A nanobody against a STAS domain-containing protein

The surface this nanobody covers is mostly helical and largely hydrophobic, with asparagines at one edge and exposed backbone near a short loop. It belongs to a STAS domain-containing protein from Oscillatoriales. Every structure and every effect on binding described here is computed, and none is measured.

Target sequence: MALLIRPSNDFNKKNSSLLQKKLQKILATRSEHCCVVDLASLNSINNYGLMTLFALRRIAKKNDCNLYLINLNDSVKYCLELTGLDQIFEVKQKSRQTHLNSEILCH

Starting nanobody: QVQLQESGGGLVEAGGSLRLSCLGSGLISNFLFVGWFRQAPGKEREFVASIIFIFDFTNYADSVKGRFTISRDNAKNTVYLQMSSLKPEDTAVYYCAGEQERRGRVWGQGTQVTVSS

Predicted complex (target, then binder):
């Protein structure tokens, strides 16, 4: 199964730090091969958003876990395209399965 | 509102080098990032390189890795694209663009680079 991370709003210093600590703790106690970040609640990406995405990628990579992004709005998607980060982060389509218990298109 | 202006384009022989500059009319250190893009005749604009200012992270399109280097000089309020080992396929109008966190995106007007064989 895959780990699902769902931030509730745009990133700031506090929520970024808390999310990083939470992911580190989960991956220290669970063997996950896939981590999905659901960005549906982000209106835009800011400096903390950029820093957080890189930090989550580093944490996932350290734990042999693949990181995927889903549900980018047009603004966030365009930001990844303008930076070329769409070549670094894998953007995936969310599964349409009716049971939402971390059903992820992780291969 | 900060505006961006490219300079340094021109005609160069294959294997040659050029340095492009992207100058801001105001402080660009407050941008999230600056990127370079290019558009050849009849083609869509494509990503070339970017620098993310918060931690100076640089990123490159596969077609230019090892040949192009993006950098910045905050004192001169400028982002550079050093292009080396140029190929005819690098012929395009080159644009710089950036994004201010709460003010949106800014594009330059472009500078022509022509690489002759």

Numbering runs sequentially along each chain, without an antibody scheme. In the starting model, the binder's CDR2 lies against target M51, F54 and T83 through I88, while CDR1, CDR3 and framework aromatics surround target L82. Each round makes substitutions in the incumbent, the best binder so far.

Round 1. What does N59Y do in CDR2? Prediction: Affinity falls sharply. Binder N59 hydrogen-bonds to the backbone of target T83 and G84, whereas the tyrosine variant has no reliable docked structure. A long aromatic side chain probably cannot reproduce the compact amide's geometry.

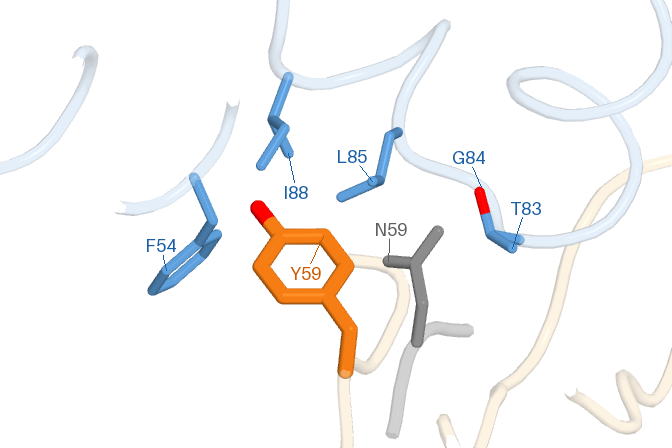
N59Y near target T83, G84 and L85, with the old side chain gray, the new one orange and target residues blue. Only one of the repeated predictions is pictured each time, with dashes for its possible hydrogen bonds; the description keeps to bonds found in a majority of the models.

Round 2. How do I52L and I54V fare together in CDR2? Prediction: They greatly diminish binding. Binder I52 rests on target F54 and L85, and binder I54 on target N47 and M51. Both replacements remain hydrophobic, yet the model cannot place the variant confidently. Branching or size may matter, but neither substitution is isolated.

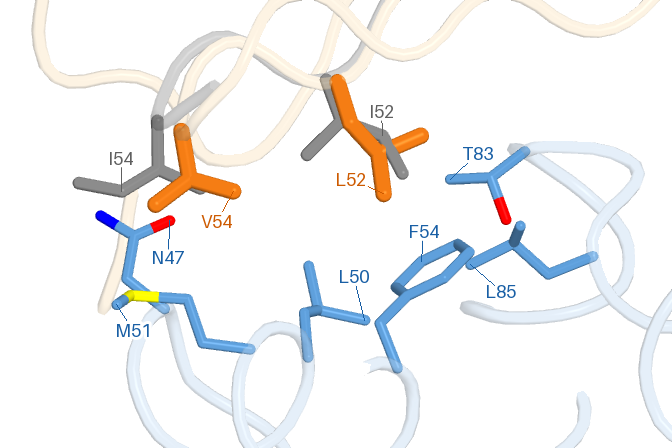
I52L and I54V with target N47, M51, F54 and L85.

Round 3. What follows from F33N in CDR1 with F55N in CDR2? Prediction: The pair is strongly deleterious. Binder F33 covers target C79, L82 and T83, while binder F55 meets target M51 and F54. No dependable pose emerges, plausibly because small polar amides are poor partners for these mostly nonpolar surfaces.

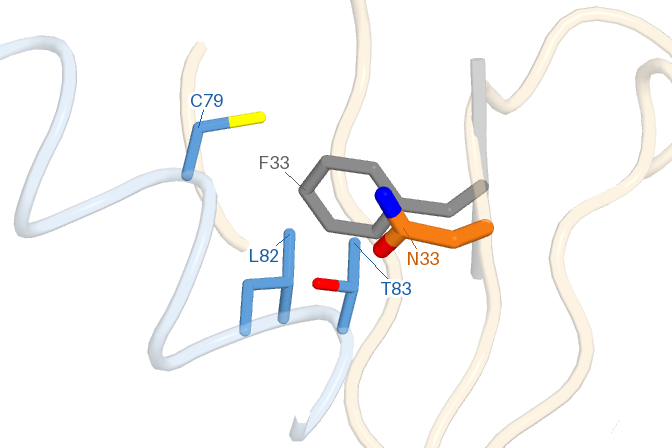
F33N beside target C79, L82 and T83.

Round 4. What about R105P in CDR3? Prediction: Affinity rises, and this variant becomes the incumbent. Proline keeps arginine's contacts with target Y78 and L82 but gives up a hydrogen bond to the backbone of target S75. Binder F47 also leaves target L82. These losses do not explain the gain; a compact residue may simply suit this loop.

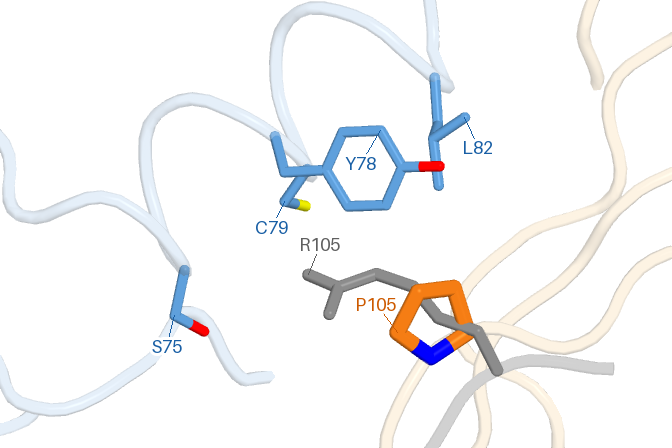
R105P with target S75, Y78 and L82.

Round 5. How does CDR1 respond to L32S and G35F? Prediction: They severely destabilize the complex. Binder L32 lies against target N46 and N47, and binder G35 only grazes target L82. The variant cannot be docked convincingly. Serine may supply too little surface, or phenylalanine may crowd the space above glycine.

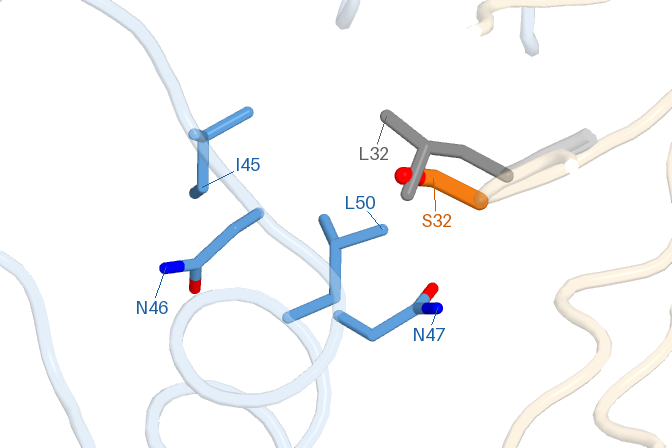
L32S near target N46, N47 and L50.

Round 6. What happens with L32F in CDR1 and N59K in CDR2? Prediction: Affinity drops steeply. With no trustworthy pose, the cause is uncertain. The ring may fit poorly beside target N46 and N47, and long, charged lysine is an unlikely substitute for asparagine at the backbone of target T83 and G84.

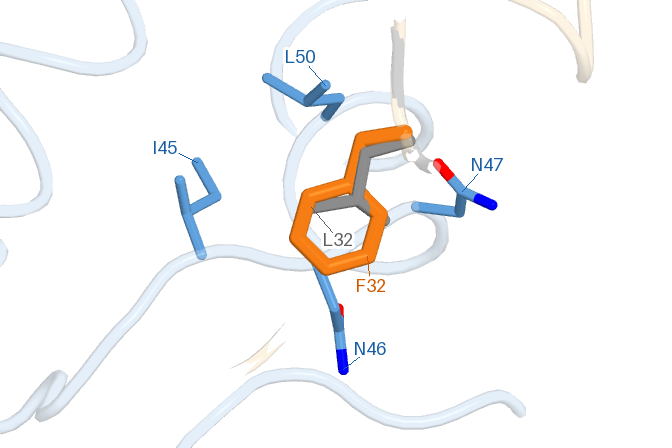
L32F alongside target N46, N47 and L50.

Round 7. And I52N with F57I, both in CDR2? Prediction: Binding is greatly diminished. Binder I52 and F57 originally share a hydrophobic patch formed by target F54, L85 and I88. The variant's placement is unresolved, but adding polarity and removing a broad ring could each weaken that cluster.

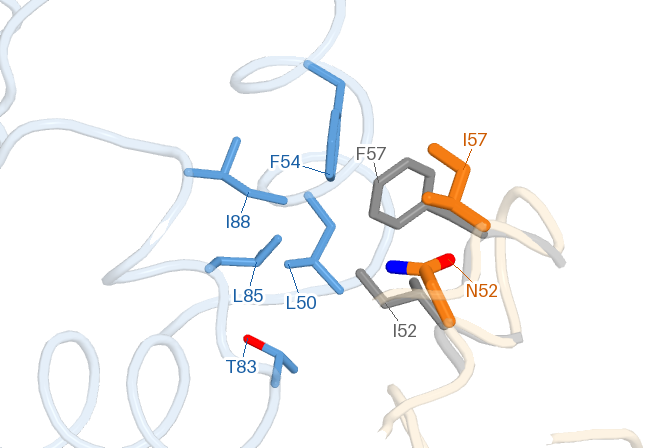
I52N and F57I laid onto the earlier design's pose, with target F54, L85 and I88.

Round 8. What comes of L32M in CDR1 with I54V in CDR2? Prediction: The pair boosts binding and joins P105 in the incumbent. Methionine keeps target N46 and trades N47 for the hydrophobic L50, while valine retains target N47 and M51. Binder I52 gains target T83, and binder E101 now hydrogen-bonds to target N47, including its backbone. Neither substitution earns sole credit, although valine's acceptance here casts suspicion on I52L in round 2.

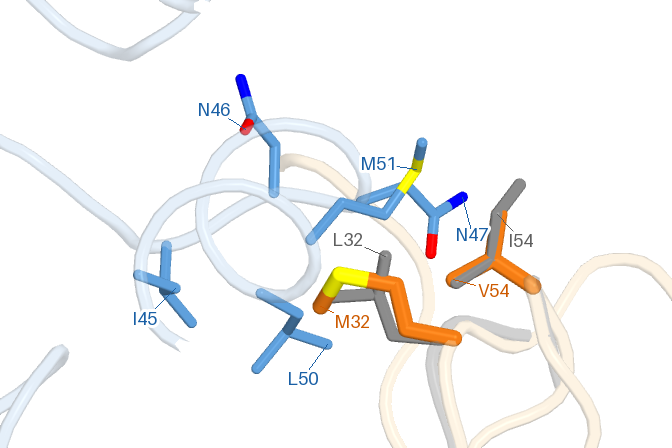
L32M and I54V with target N46, N47, L50 and M51.

Round 9. How do N59I in CDR2 and E101N in CDR3 compare? Prediction: Affinity falls. Isoleucine touches target G84, L85 and I88 but cannot make asparagine's side-chain hydrogen bonds. The shorter N101 hardly reaches target N46 and N47. Binder F47 picks up target Q87, while binder F33 and V54 lose target C79 and N47, respectively. The added packing apparently fails to repay these losses.

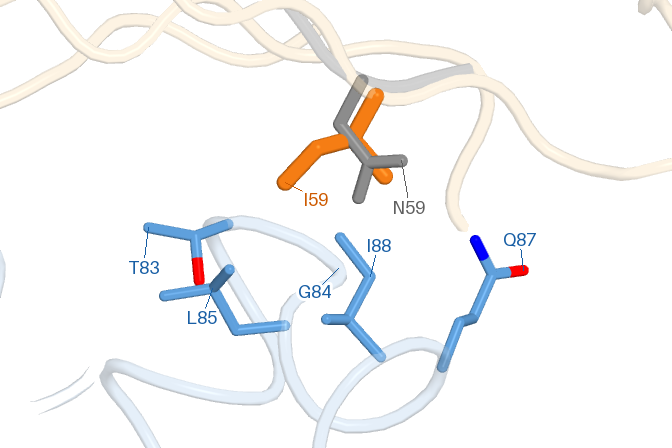
N59I among target T83, G84, L85 and I88.

Round 10. What is the effect of V54Q in CDR2 plus P105W in CDR3? Prediction: The combination is highly deleterious, and no credible pose results. Glutamine brings polarity where valine meets target N47 and M51, and tryptophan brings bulk where proline meets target Y78 and L82. Either could be responsible.

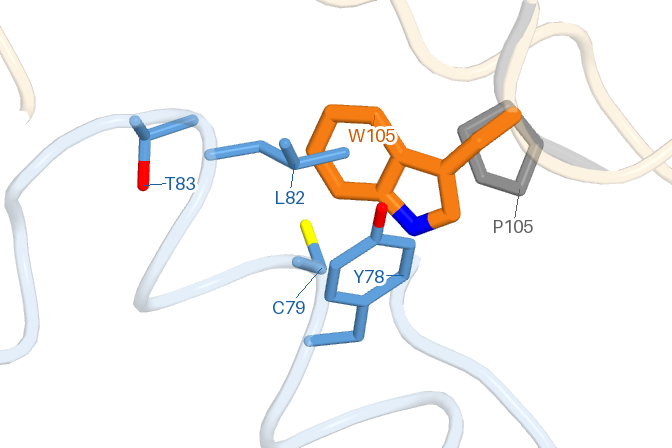
P105W laid onto the earlier design's pose, near target Y78 and L82.

Round 11. What do F33Y and G35Y do in CDR1? Prediction: They strongly destabilize the complex. Binder Y35 now presses on target L82, but binder Y33, F37 and P105 lose that leucine, and P105 also loses target Y78. Binder M32 gains target I45. The ring at position 35 seems to displace established packing, though the hydroxyl at 33 may contribute.

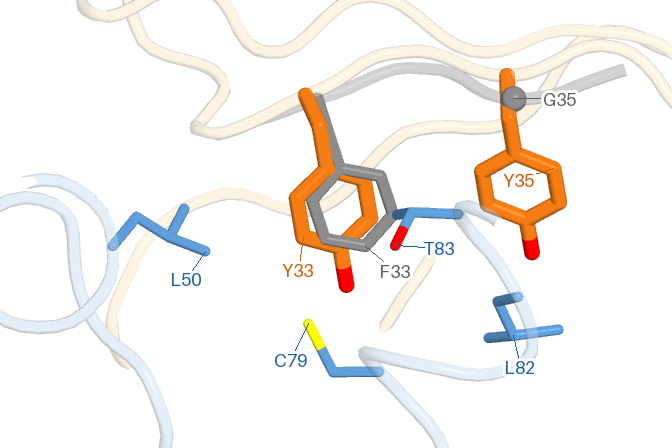
F33Y and G35Y with target C79, L82 and T83.

Round 12. Does E99Q in CDR3 change anything? Prediction: It is neutral, and the incumbent stays. Glutamate and glutamine both merely brush target C79 and L82, suggesting that the charge matters little here.

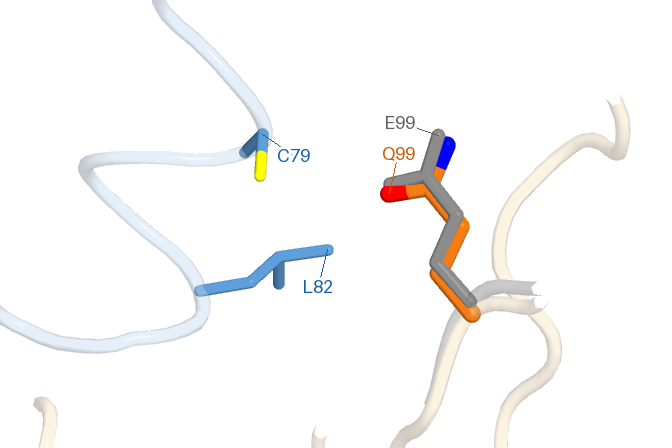
E99Q near target C79 and L82.

Round 13. Where do F57V in CDR2 and E101N in CDR3 lead? Prediction: Affinity falls a long way. Valine keeps target F54 but loses I88, and binder N101 has no stable contact with the target. Binder N59 also loses its hydrogen bond to target G84. Shortening both side chains appears to loosen opposite edges of the interface.

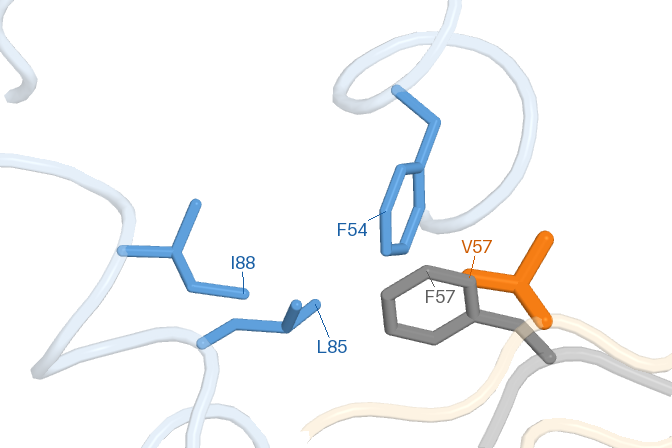
F57V with target F54, L85 and I88.

Round 14. What results from F55L in CDR2 with E99Q in CDR3? Prediction: The pair is beneficial, and both substitutions enter the incumbent. Leucine keeps target M51 and F54 and adds L50, while binder Q99 remains peripheral. Because E99Q alone is neutral on the same background, F55L probably supplies the gain, perhaps by fitting the helix more snugly than a flat ring.

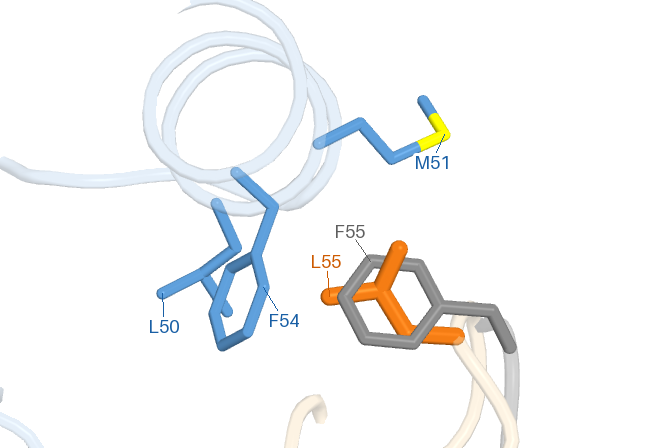
F55L beside target L50, M51 and F54.

Round 15. How does P105A in CDR3 fare? Prediction: Affinity is essentially unchanged, and proline is retained. Alanine only skims target Y78 and L82, so proline's packing and rigidity both seem dispensable. The benefit in round 4 may owe more to removing arginine.

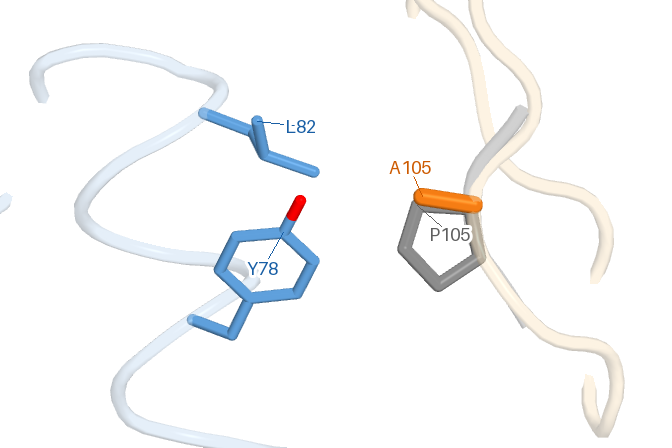
P105A near target Y78 and L82.

Round 16. What about G35D in CDR1 with N59L in CDR2? Prediction: They diminish binding drastically, leaving no well-defined complex. Aspartate could place a charge against hydrophobic target L82. Leucine resembles asparagine in size but cannot hydrogen-bond through its side chain to target T83 and G84.

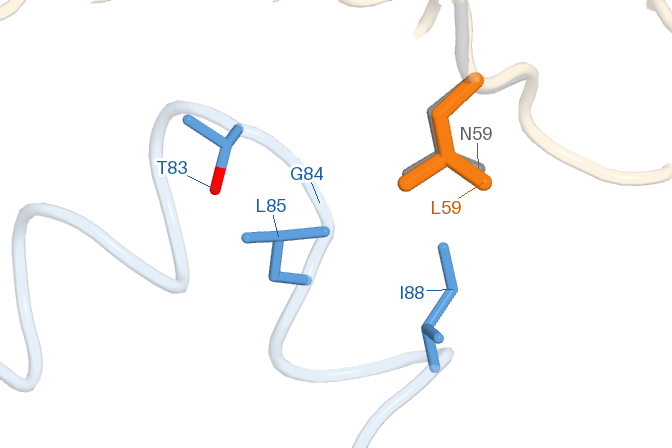
N59L laid onto the earlier design's pose, with target T83, G84 and I88.

Round 17. What follows from F33L in CDR1 and F57W in CDR2? Prediction: The pair is deleterious. Leucine keeps target L82 and T83 but loses C79, while tryptophan adds target L85 to F54 and I88. Binder M32 and I52 gain target N47 and F54, respectively. However, binder N59 loses its bond to target G84, and binder E101 and P105 lose packing on target N47 and L82, suggesting an unfavorable shift in seating.

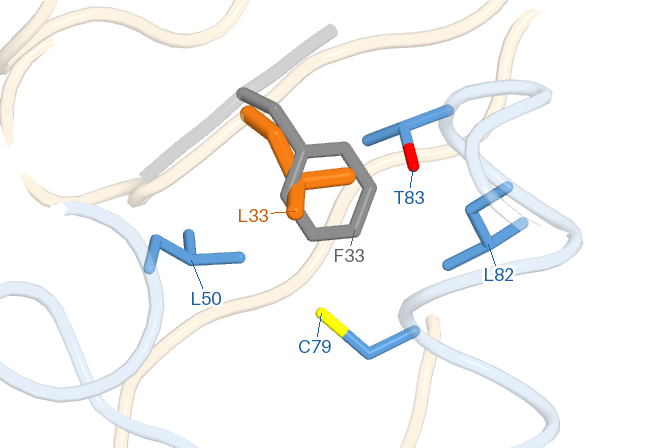
F33L with target C79, L82 and T83.

Round 18. How do M32V in CDR1 and N59A in CDR2 perform? Prediction: They destabilize the complex. Valine touches target N47 in place of N46 and L50, although binder I52 picks up that leucine. Alanine scarcely reaches target T83, forfeiting the backbone hydrogen bonds and the contact with target I88. Either shortening could account for the decline.

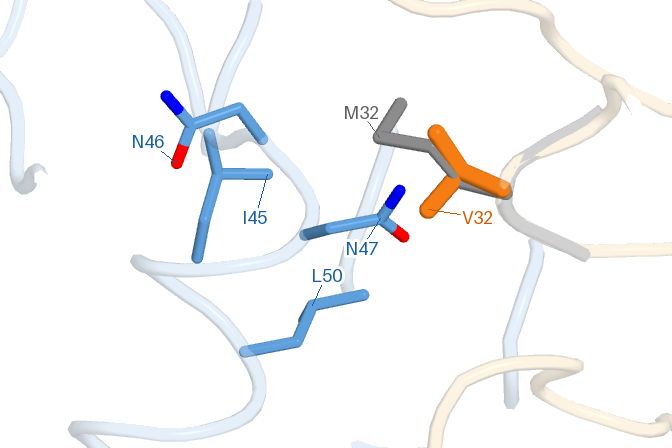
M32V near target N46, N47 and L50.

The best design is the incumbent from round 14, carrying L32M, I54V, F55L, E99Q and R105P. Its modelled interface is confident, and its predicted affinity is far above that of the starting nanobody.

Final nanobody: QVQLQESGGGLVEAGGSLRLSCLGSGLISNFMFVGWFRQAPGKEREFVASIIFVLDFTNYADSVKGRFTISRDNAKNTVYLQMSSLKPEDTAVYYCAGQQERRGPVWGQGTQVTVSS

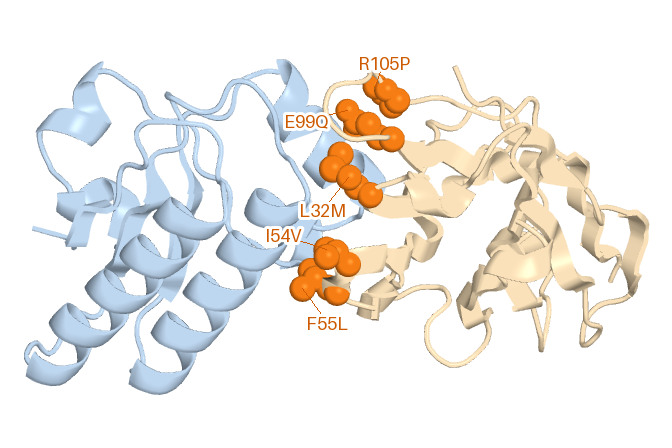
The final complex, with the target pale blue, the binder pale orange and side chains that differ from the start as orange spheres.

What does this target want? The predictions favor hydrophobic coverage secured by well-placed hydrogen bonds. Binder F33, F37 and W107 enclose target L82, with W107 also hydrogen-bonding to target Y78. Binder M32, V54 and L55 offer aliphatic surfaces around target L50 and M51, while binder I52 and F57 cover target L85, F54 and I88. Binder S50 and N59 supply short polar groups to the backbone at target T83 and G84, and binder E101 has the reach to bond with target N47. Binder position 105 favors a compact proline or alanine, and 99 accepts glutamate or glutamine.

The predictions argue against replacing binder N59, enlarging G35, shortening E101 or putting polar side chains in the hydrophobic CDR2 cluster. Of these warnings, only N59Y is tested alone, so the rest are inferences from paired substitutions.